Substitutions in a minibinder against a MarR-type protein

A tyrosine, with its broad ring and hydrogen-bonding hydroxyl, stood out on one helix of the binding site, in a surface otherwise rich in charged side chains. The target was an HTH marR-type domain-containing protein from Actinomycetes, possibly just one domain of it, and the starting binder was a helical miniprotein of 67 residues. All structures and binding outcomes here were predicted by computer, and none was measured.

Target sequence: MERPHDNEPHEGEERDERDDETVRTAARAWQGLNTLLMERYNRRKAVAESLGMSFSRVRALRRLAAGPITLRELAERLGADPPYTSVIVDDLVRRGLAERITNPADRRSKLVHLTEEGQALAARAIAILTTPPDALLALPLEDIQALDRVVAKLLD

Starting binder: MTFGELQFLADLAFGPIEEEIEHARKMLKEKHGIDISADQLRELAERLGKYLDEEGLRAAFDEFLSS

The two are predicted to dock like this:
Amino acid sequence: MERPHDNEPHEGEERDERDDETVRTAARAWQGLNTLLMERYNRRKAVAESLGMSFSRVRALRRLAAGPITLRELAERLGADPPYTSVIVDDLVRRGLAERITNPADRRSKLVHLTEEGQALAARAIAILTTPPDALLALPLEDIQALDRVVAKLLD
Amino acid sequence: MTFGELQFLADLAFGPIEEEIEHARKMLKEKHGIDISADQLRELAERLGKYLDEEGLRAAFDEFLSS
């Protein structure tokens, strides 16, 4: 029942029935993960509330935690225009969380970096964003371990 | 709308301040000819906040404008 001009057999055709079940099951699992991370347990509102700042500012904090960057680079990473990014930076500076410093590579531009307090707040934001939901912690350890194993394989 | 602009609007779902809302409303009106209220923008942001990828953001944005 094979078509006369089929592609190479190793490219999935010899697994059509199993591929259909595999694709359906994987799609259901993937959609479930998306629902959990982006809808049901989306940590963005929680971190904004905990830090007492909008998520745009939280995003800026997190990007700056990796080290000093120019305002232009920060704007690109935030997906915001430069004038608004400057407003975000001004707010962080006003809060004592960030500073502008001279750029050694180009003295006509400034770098933005986190203060010690800014670094601590960024670390707190990361901790909130990575906290497992209670529903995950309530699963039997066996199930948590199975999930961890599967995720580790995908990250490889 | 650029991917970056859509991401910025999505961020407004999570603890926005009034200055941000007014900035986004002005950007939508002046750059894209979209004139919506602050309440409509907050609703749009809530819908966009469910997506990280450009395709999802753009589809949700288009759906909102057509409703």

Each trial made substitutions in the running best binder, initially the starting design, and was compared with it.

Once alanine 13 to valine and glutamate 20 to leucine were made, the binder was predicted to grip the target far more loosely. Ala13, on the first helix, had only grazed the target's Lys45. Glu20, on the second, had hydrogen-bonded to the target's Ser54 and Tyr84, packed on that tyrosine and formed a salt bridge with Arg57. The variant had no reliable placement on the target. Leucine can make none of those polar bonds, which made it the likelier cause, though this trial could not separate the substitutions. Both were dropped.

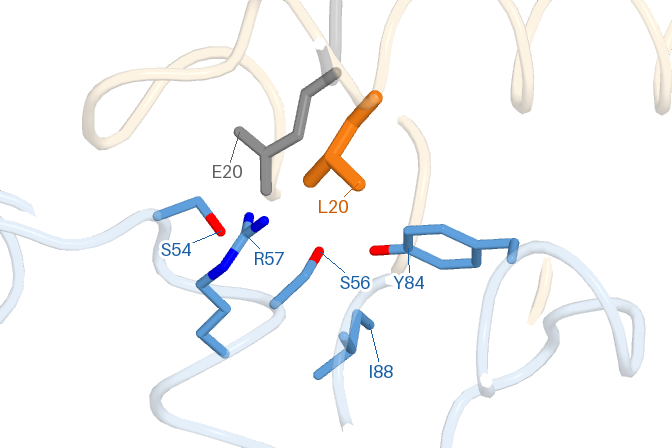
Glutamate 20 to leucine near the target's Ser54, Arg57 and Tyr84, with the old side chain gray, the new one orange and target residues blue. Throughout, dashed lines are the polar contacts of just the one model drawn; a bond that most other predictions lack is treated as absent in the text.

Glutamate 19 to methionine was evaluated next, and the modelled binder was about as tight as the running best. This second-helix glutamate had brushed the target's Arg57 and Val87, whereas methionine packed against Val87. The pairing of nonpolar side chains brought no evident gain, and Glu19 stayed.

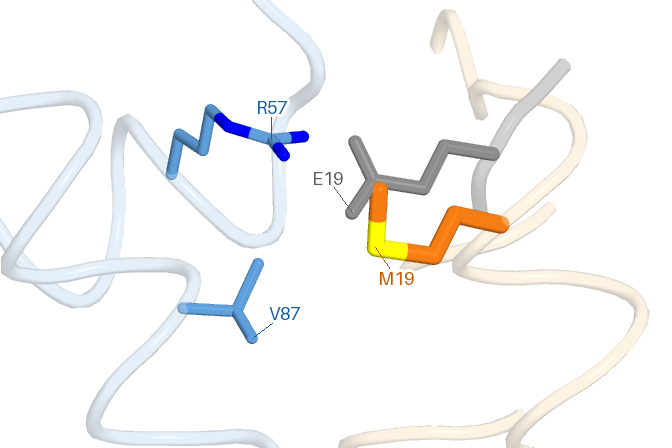
Glutamate 19 to methionine beside the target's Arg57 and Val87.

The methionine 27 to glutamine change seemed to help predicted binding. Neither side chain at this second-helix position touched the target consistently, so the contacts did not explain the gain. The variant became the running best.

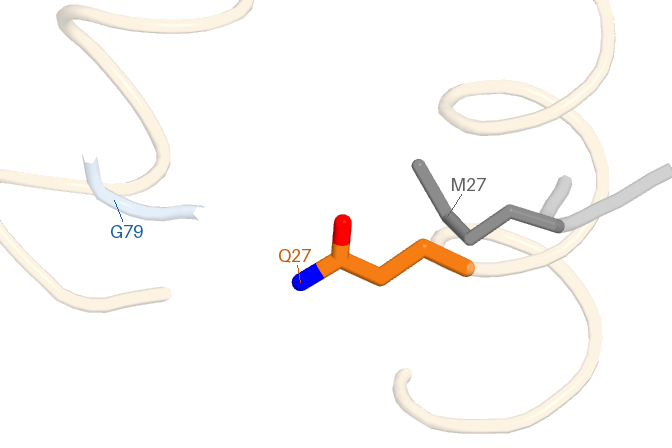
Methionine 27 to glutamine near the target's Gly79.

Glutamate 20 to alanine greatly weakened predicted binding. Alanine has neither the charge to pair with the target's Arg57, the oxygens to bond with Ser54, nor the length to lie against Tyr84, and no dependable complex emerged. Made alone, this substitution showed how much the modelled interface relied on Glu20, which was retained.

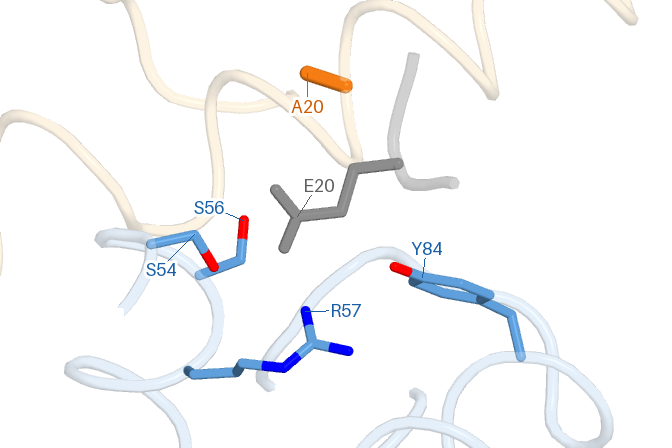
Glutamate 20 to alanine, laid onto the earlier design's pose, with the target's Ser54, Arg57 and Tyr84.

With phenylalanine 8 to histidine, glutamate 20 to methionine and leucine 52 to tryptophan in place, the computed grip was much looser. Phe8, on the first helix, had rested on the target's Ala80 and Tyr84, and Leu52, in a loop, on Met38. The variant could not be positioned with confidence. Losing Glu20's polar bonds might have been enough, so little could be concluded about the histidine or tryptophan. None was kept.

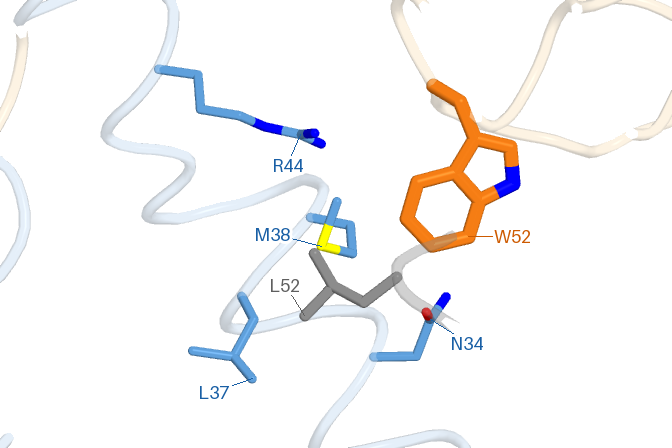
Leucine 52 to tryptophan, laid onto the earlier design's pose, with the target's Asn34, Leu37, Met38 and Arg44.

The next trial combined glycine 15 to leucine, lysine 26 to arginine and leucine 52 to alanine, giving a binder predicted to be tighter. Gly15, in the loop after the first helix, had hardly reached the target, while leucine packed against its Lys45, Ala48 and Glu49. On the second helix, Arg26 formed a salt bridge with the target's Asp81, where lysine had made no lasting contact. Ala52 still touched Met38. Elsewhere, the binder's His23 gained packing on Asp81, and its Gly49 lost a backbone hydrogen bond to Arg44. The added nonpolar surface and the new charge pair were both plausible contributors, but neither was isolated. All three substitutions were carried forward.

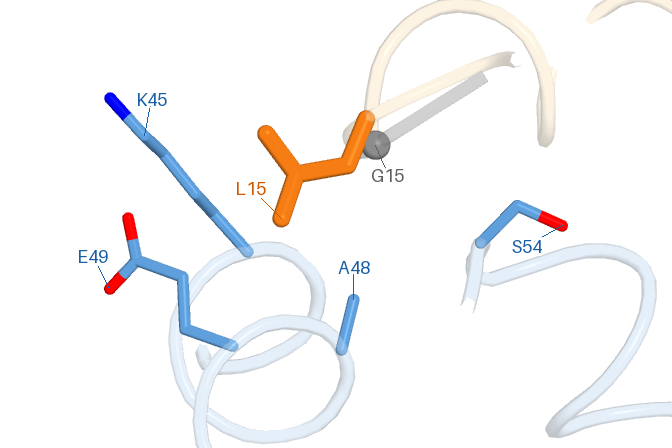
Glycine 15 to leucine beside the target's Lys45, Ala48 and Glu49.

The lysine 50 to isoleucine change appeared to hurt binding in the model. Lys50, on the third helix, had packed against the target's Glu39 and made a backbone hydrogen bond to Asn34. Isoleucine lost these and leaned on Met38 instead. A flexible, positive side chain may have suited the acidic neighbour better than a branched, nonpolar one, and lysine remained.

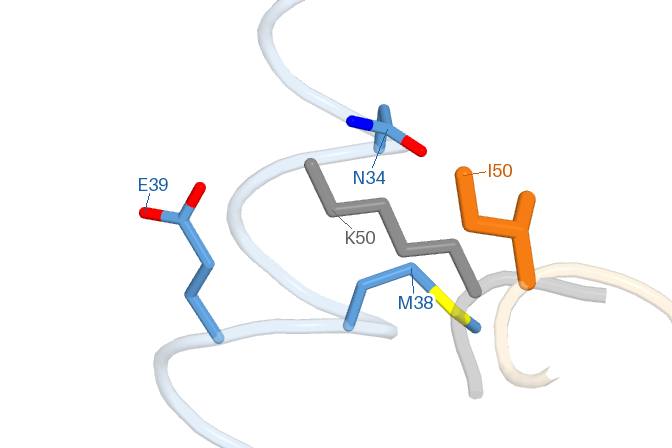
Lysine 50 to isoleucine with the target's Asn34, Met38 and Glu39.

Phenylalanine 14 to glutamine weakened predicted binding. From the loop after the first helix, Phe14 had packed among the target's Asn42, Arg44, Lys45 and Phe55, with a backbone-to-backbone hydrogen bond to Phe55. Glutamine preserved that bond and the packing on Arg44 and Phe55, but lost Lys45 and traded packing on Asn42 for a hydrogen bond. The polar bond apparently could not replace a ring lying against the carbon stems of these side chains. Phe14 stayed.

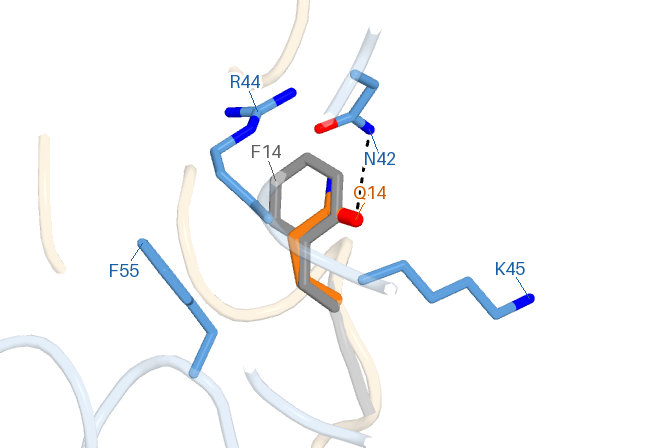
Phenylalanine 14 to glutamine among the target's Asn42, Arg44, Lys45 and Phe55.

Once phenylalanine 14 to tyrosine, glutamate 19 to phenylalanine and tyrosine 51 to tryptophan were made, the expected grip was looser. Tyr14 kept the phenylalanine's contacts and added a hydrogen bond to the target's Asn42. Glu19, which in the running best now formed a salt bridge with Arg57 and touched Tyr84, gave way to a ring packing on Tyr84 and Val87. Loop position 51 stayed marginal, and the binder's His23 lost its packing on Asp81. The missing salt bridge or a poorly accommodated hydroxyl might have mattered, but the cause was unresolved. The set was discarded.

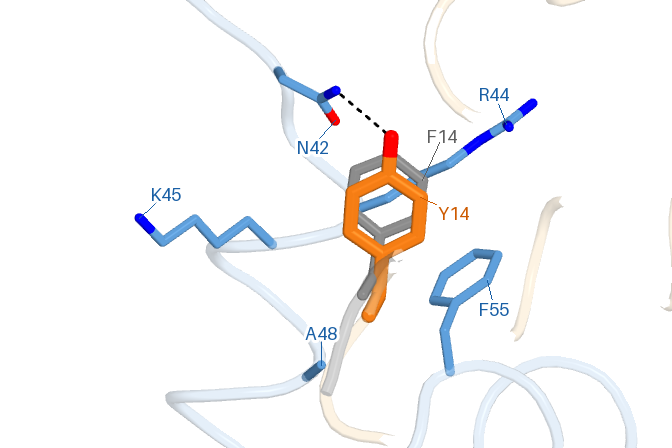
Phenylalanine 14 to tyrosine among the target's Asn42, Arg44, Lys45 and Phe55.

Histidine 23 to serine and tyrosine 51 to glutamine were evaluated together, and the binder was computed to be about as tight as the running best. His23, on the second helix, had packed on the target's Asp81 and Tyr84; serine hydrogen-bonded to the former and still touched the latter. Gln51 remained at the fringe, and the binder's Phe8 picked up contact with Gly79. The new bond may have offset the smaller surface. Neither substitution was adopted.

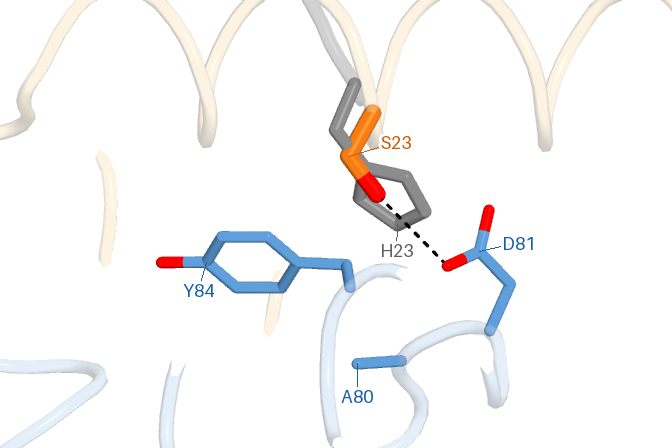
Histidine 23 to serine with the target's Ala80, Asp81 and Tyr84.

The combination of glycine 4 to alanine, glutamine 7 to glutamate and leucine 15 to asparagine seemed to do little to predicted binding. On the first helix, Ala4 only skimmed the target from Glu76 to Gly79, much as glycine had skimmed Leu78 and Gly79. Glu7 turned glancing contacts with Arg59 and Arg63 into salt bridges and packed on Arg59. Asn15 gave up leucine's packing on Lys45, Ala48 and Glu49 for a hydrogen bond to the backbone of Met53. Gains and losses may have cancelled, and the running best stood.

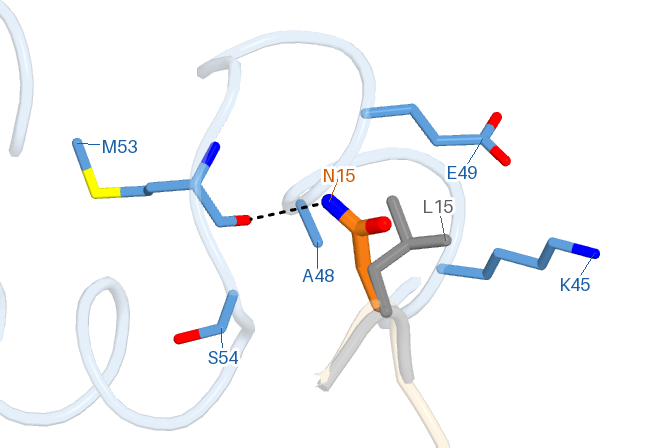
Leucine 15 to asparagine with the target's Lys45, Ala48, Glu49 and Met53.

Glycine 4 to alanine with phenylalanine 8 to methionine strengthened predicted binding. Ala4 again made only faint contact, and Met8 packed on the target's Tyr84 as phenylalanine had. The differences lay on the binder's second helix: Glu20 now packed on Arg57, Arg26 on Pro83, and His23 on Val87 while leaving Asp81. Flexible methionine may have let the helices settle differently, and alanine generally steadies a helix, but neither could be credited alone. The pair entered the running best.

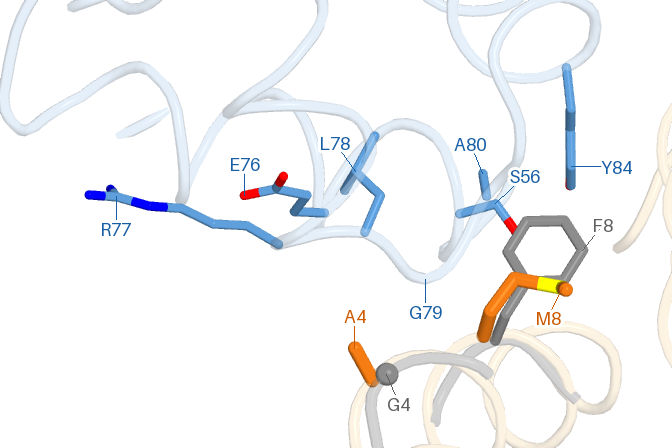
Phenylalanine 8 to methionine and glycine 4 to alanine, with the target's Glu76 through Ala80 and Tyr84.

Once isoleucine 17 to aspartate was made, the modelled grip stayed about the same. This loop isoleucine had scarcely met the target's Arg57, while aspartate formed a salt bridge with it. Since the binder's Glu20 already paired with that arginine, another acid perhaps had little to add. Ile17 was retained.

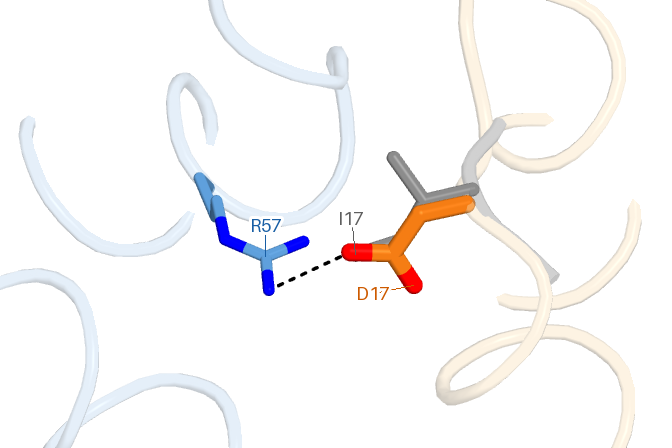
Isoleucine 17 to aspartate beside the target's Arg57.

Histidine 32 to tyrosine, glycine 49 to alanine and leucine 65 to phenylalanine gave a binder predicted to be roughly as tight as the running best. Positions 32 and 65, on the second and fourth helices, had no regular target contact before or after. On the third helix, Gly49 had regained its backbone hydrogen bond to the target's Arg44, and alanine preserved it. Other contacts shuffled: the binder's Glu19 moved from Val87 to Arg57 and Tyr84, His23 gained Ala80, and Met8 and Glu20 lost packing on Tyr84 and Arg57, respectively. The set was not carried forward.

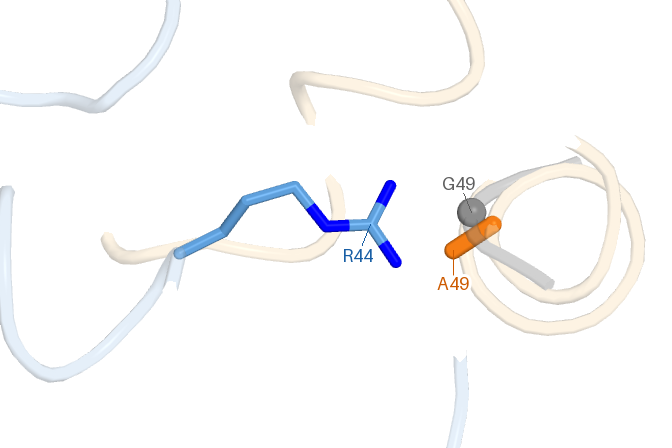
Glycine 49 to alanine beside the target's Arg44.

The aspartate 11 to leucine change seemed to hurt predicted binding severely. Asp11, on the first helix, had packed against the target's Phe55 and Arg59 and formed a salt bridge with that arginine. With leucine, no trustworthy binding arrangement was found. As leucine is of broadly similar size, the lost negative charge was the likely reason. Asp11 stayed.

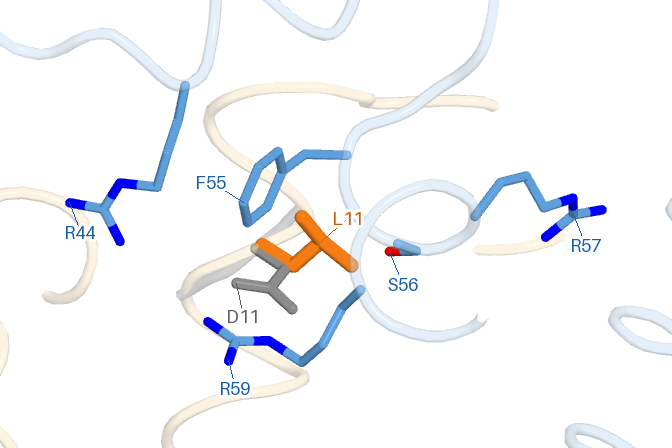
Aspartate 11 to leucine, laid onto the earlier design's pose, with the target's Phe55 and Arg59.

Aspartate 11 to tryptophan, lysine 50 to glutamine and tyrosine 51 to phenylalanine together weakened computed binding greatly. Lys50 and Tyr51 had by then only light contact around the target's Asn34 and Met38, whereas Asp11 held the salt bridge to Arg59. The variant's position on the target was uncertain. Removing that charge again was the simplest explanation, perhaps compounded by tryptophan's bulk, and all three were dropped.

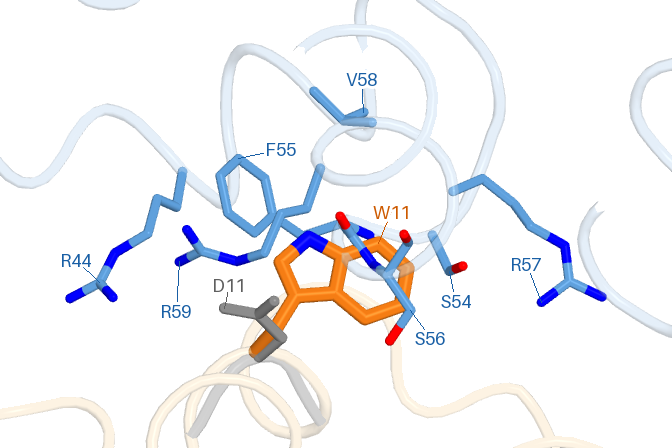
Aspartate 11 to tryptophan, laid onto the earlier design's pose, with the target's Arg44, Phe55 and Arg59.

Once methionine 8 to valine was made, the predicted grip was far looser. Valine still packed on the target's Tyr84 and added Ala80, and the binder's Ala4 gained contact with Gly79. Along the same helix, however, Glu5 lost its packing on Gly79, and Gln7 and Asp11 lost theirs on Arg59. Shorter and more branched than methionine or phenylalanine, valine may have shifted or destabilized the helix. Met8 was kept.

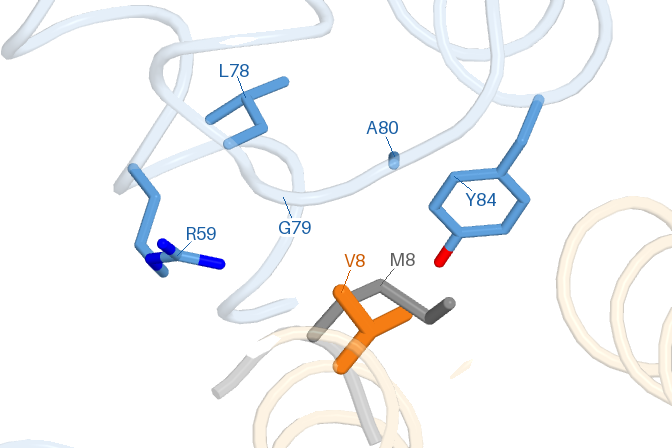
Methionine 8 to valine with the target's Arg59, Gly79, Ala80 and Tyr84.

The best design overall carried glycine 4 to alanine, phenylalanine 8 to methionine, glycine 15 to leucine, lysine 26 to arginine, methionine 27 to glutamine and leucine 52 to alanine. It was predicted to bind far better than the start, with a confidently modelled interface. In this complex the binder's Gln27 did reach the target, packing on Ala80 and Asp81 and hydrogen-bonding to the backbone of Gly79 and Asp81, a possible clue to its earlier benefit.

Final binder: MTFAELQMLADLAFLPIEEEIEHARRQLKEKHGIDISADQLRELAERLGKYADEEGLRAAFDEFLSS

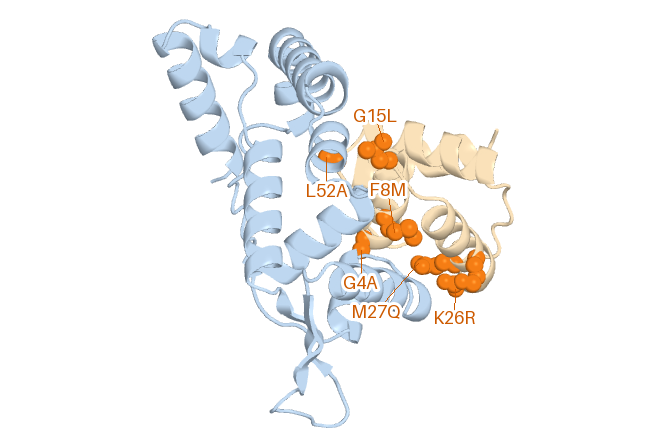
The whole final complex, with the target pale blue, the binder pale orange and side chains that differ from the start as orange spheres.

For this target, the predictions most clearly favored two acidic binder residues: Asp11 facing the target's Arg59, and Glu20 facing Arg57, Ser54 and Tyr84. They favored phenylalanine at binder position 14, against Asn42, Arg44, Lys45 and Phe55, and a sizeable nonpolar side chain at position 8, against Tyr84, with methionine in the best design. Gln27 and Lys50 were each preferred to the nonpolar alternative. Leu15 against the target's Ala48 and Glu49, and Arg26 paired with Asp81, were supported only as part of a group.

The predictions argued against removing either key acid, placing valine at position 8, or exchanging the ring at position 14 for glutamine. Extra contacts did not guarantee a gain: neither a further salt bridge from position 17 nor nonpolar packing from position 19 improved modelled binding.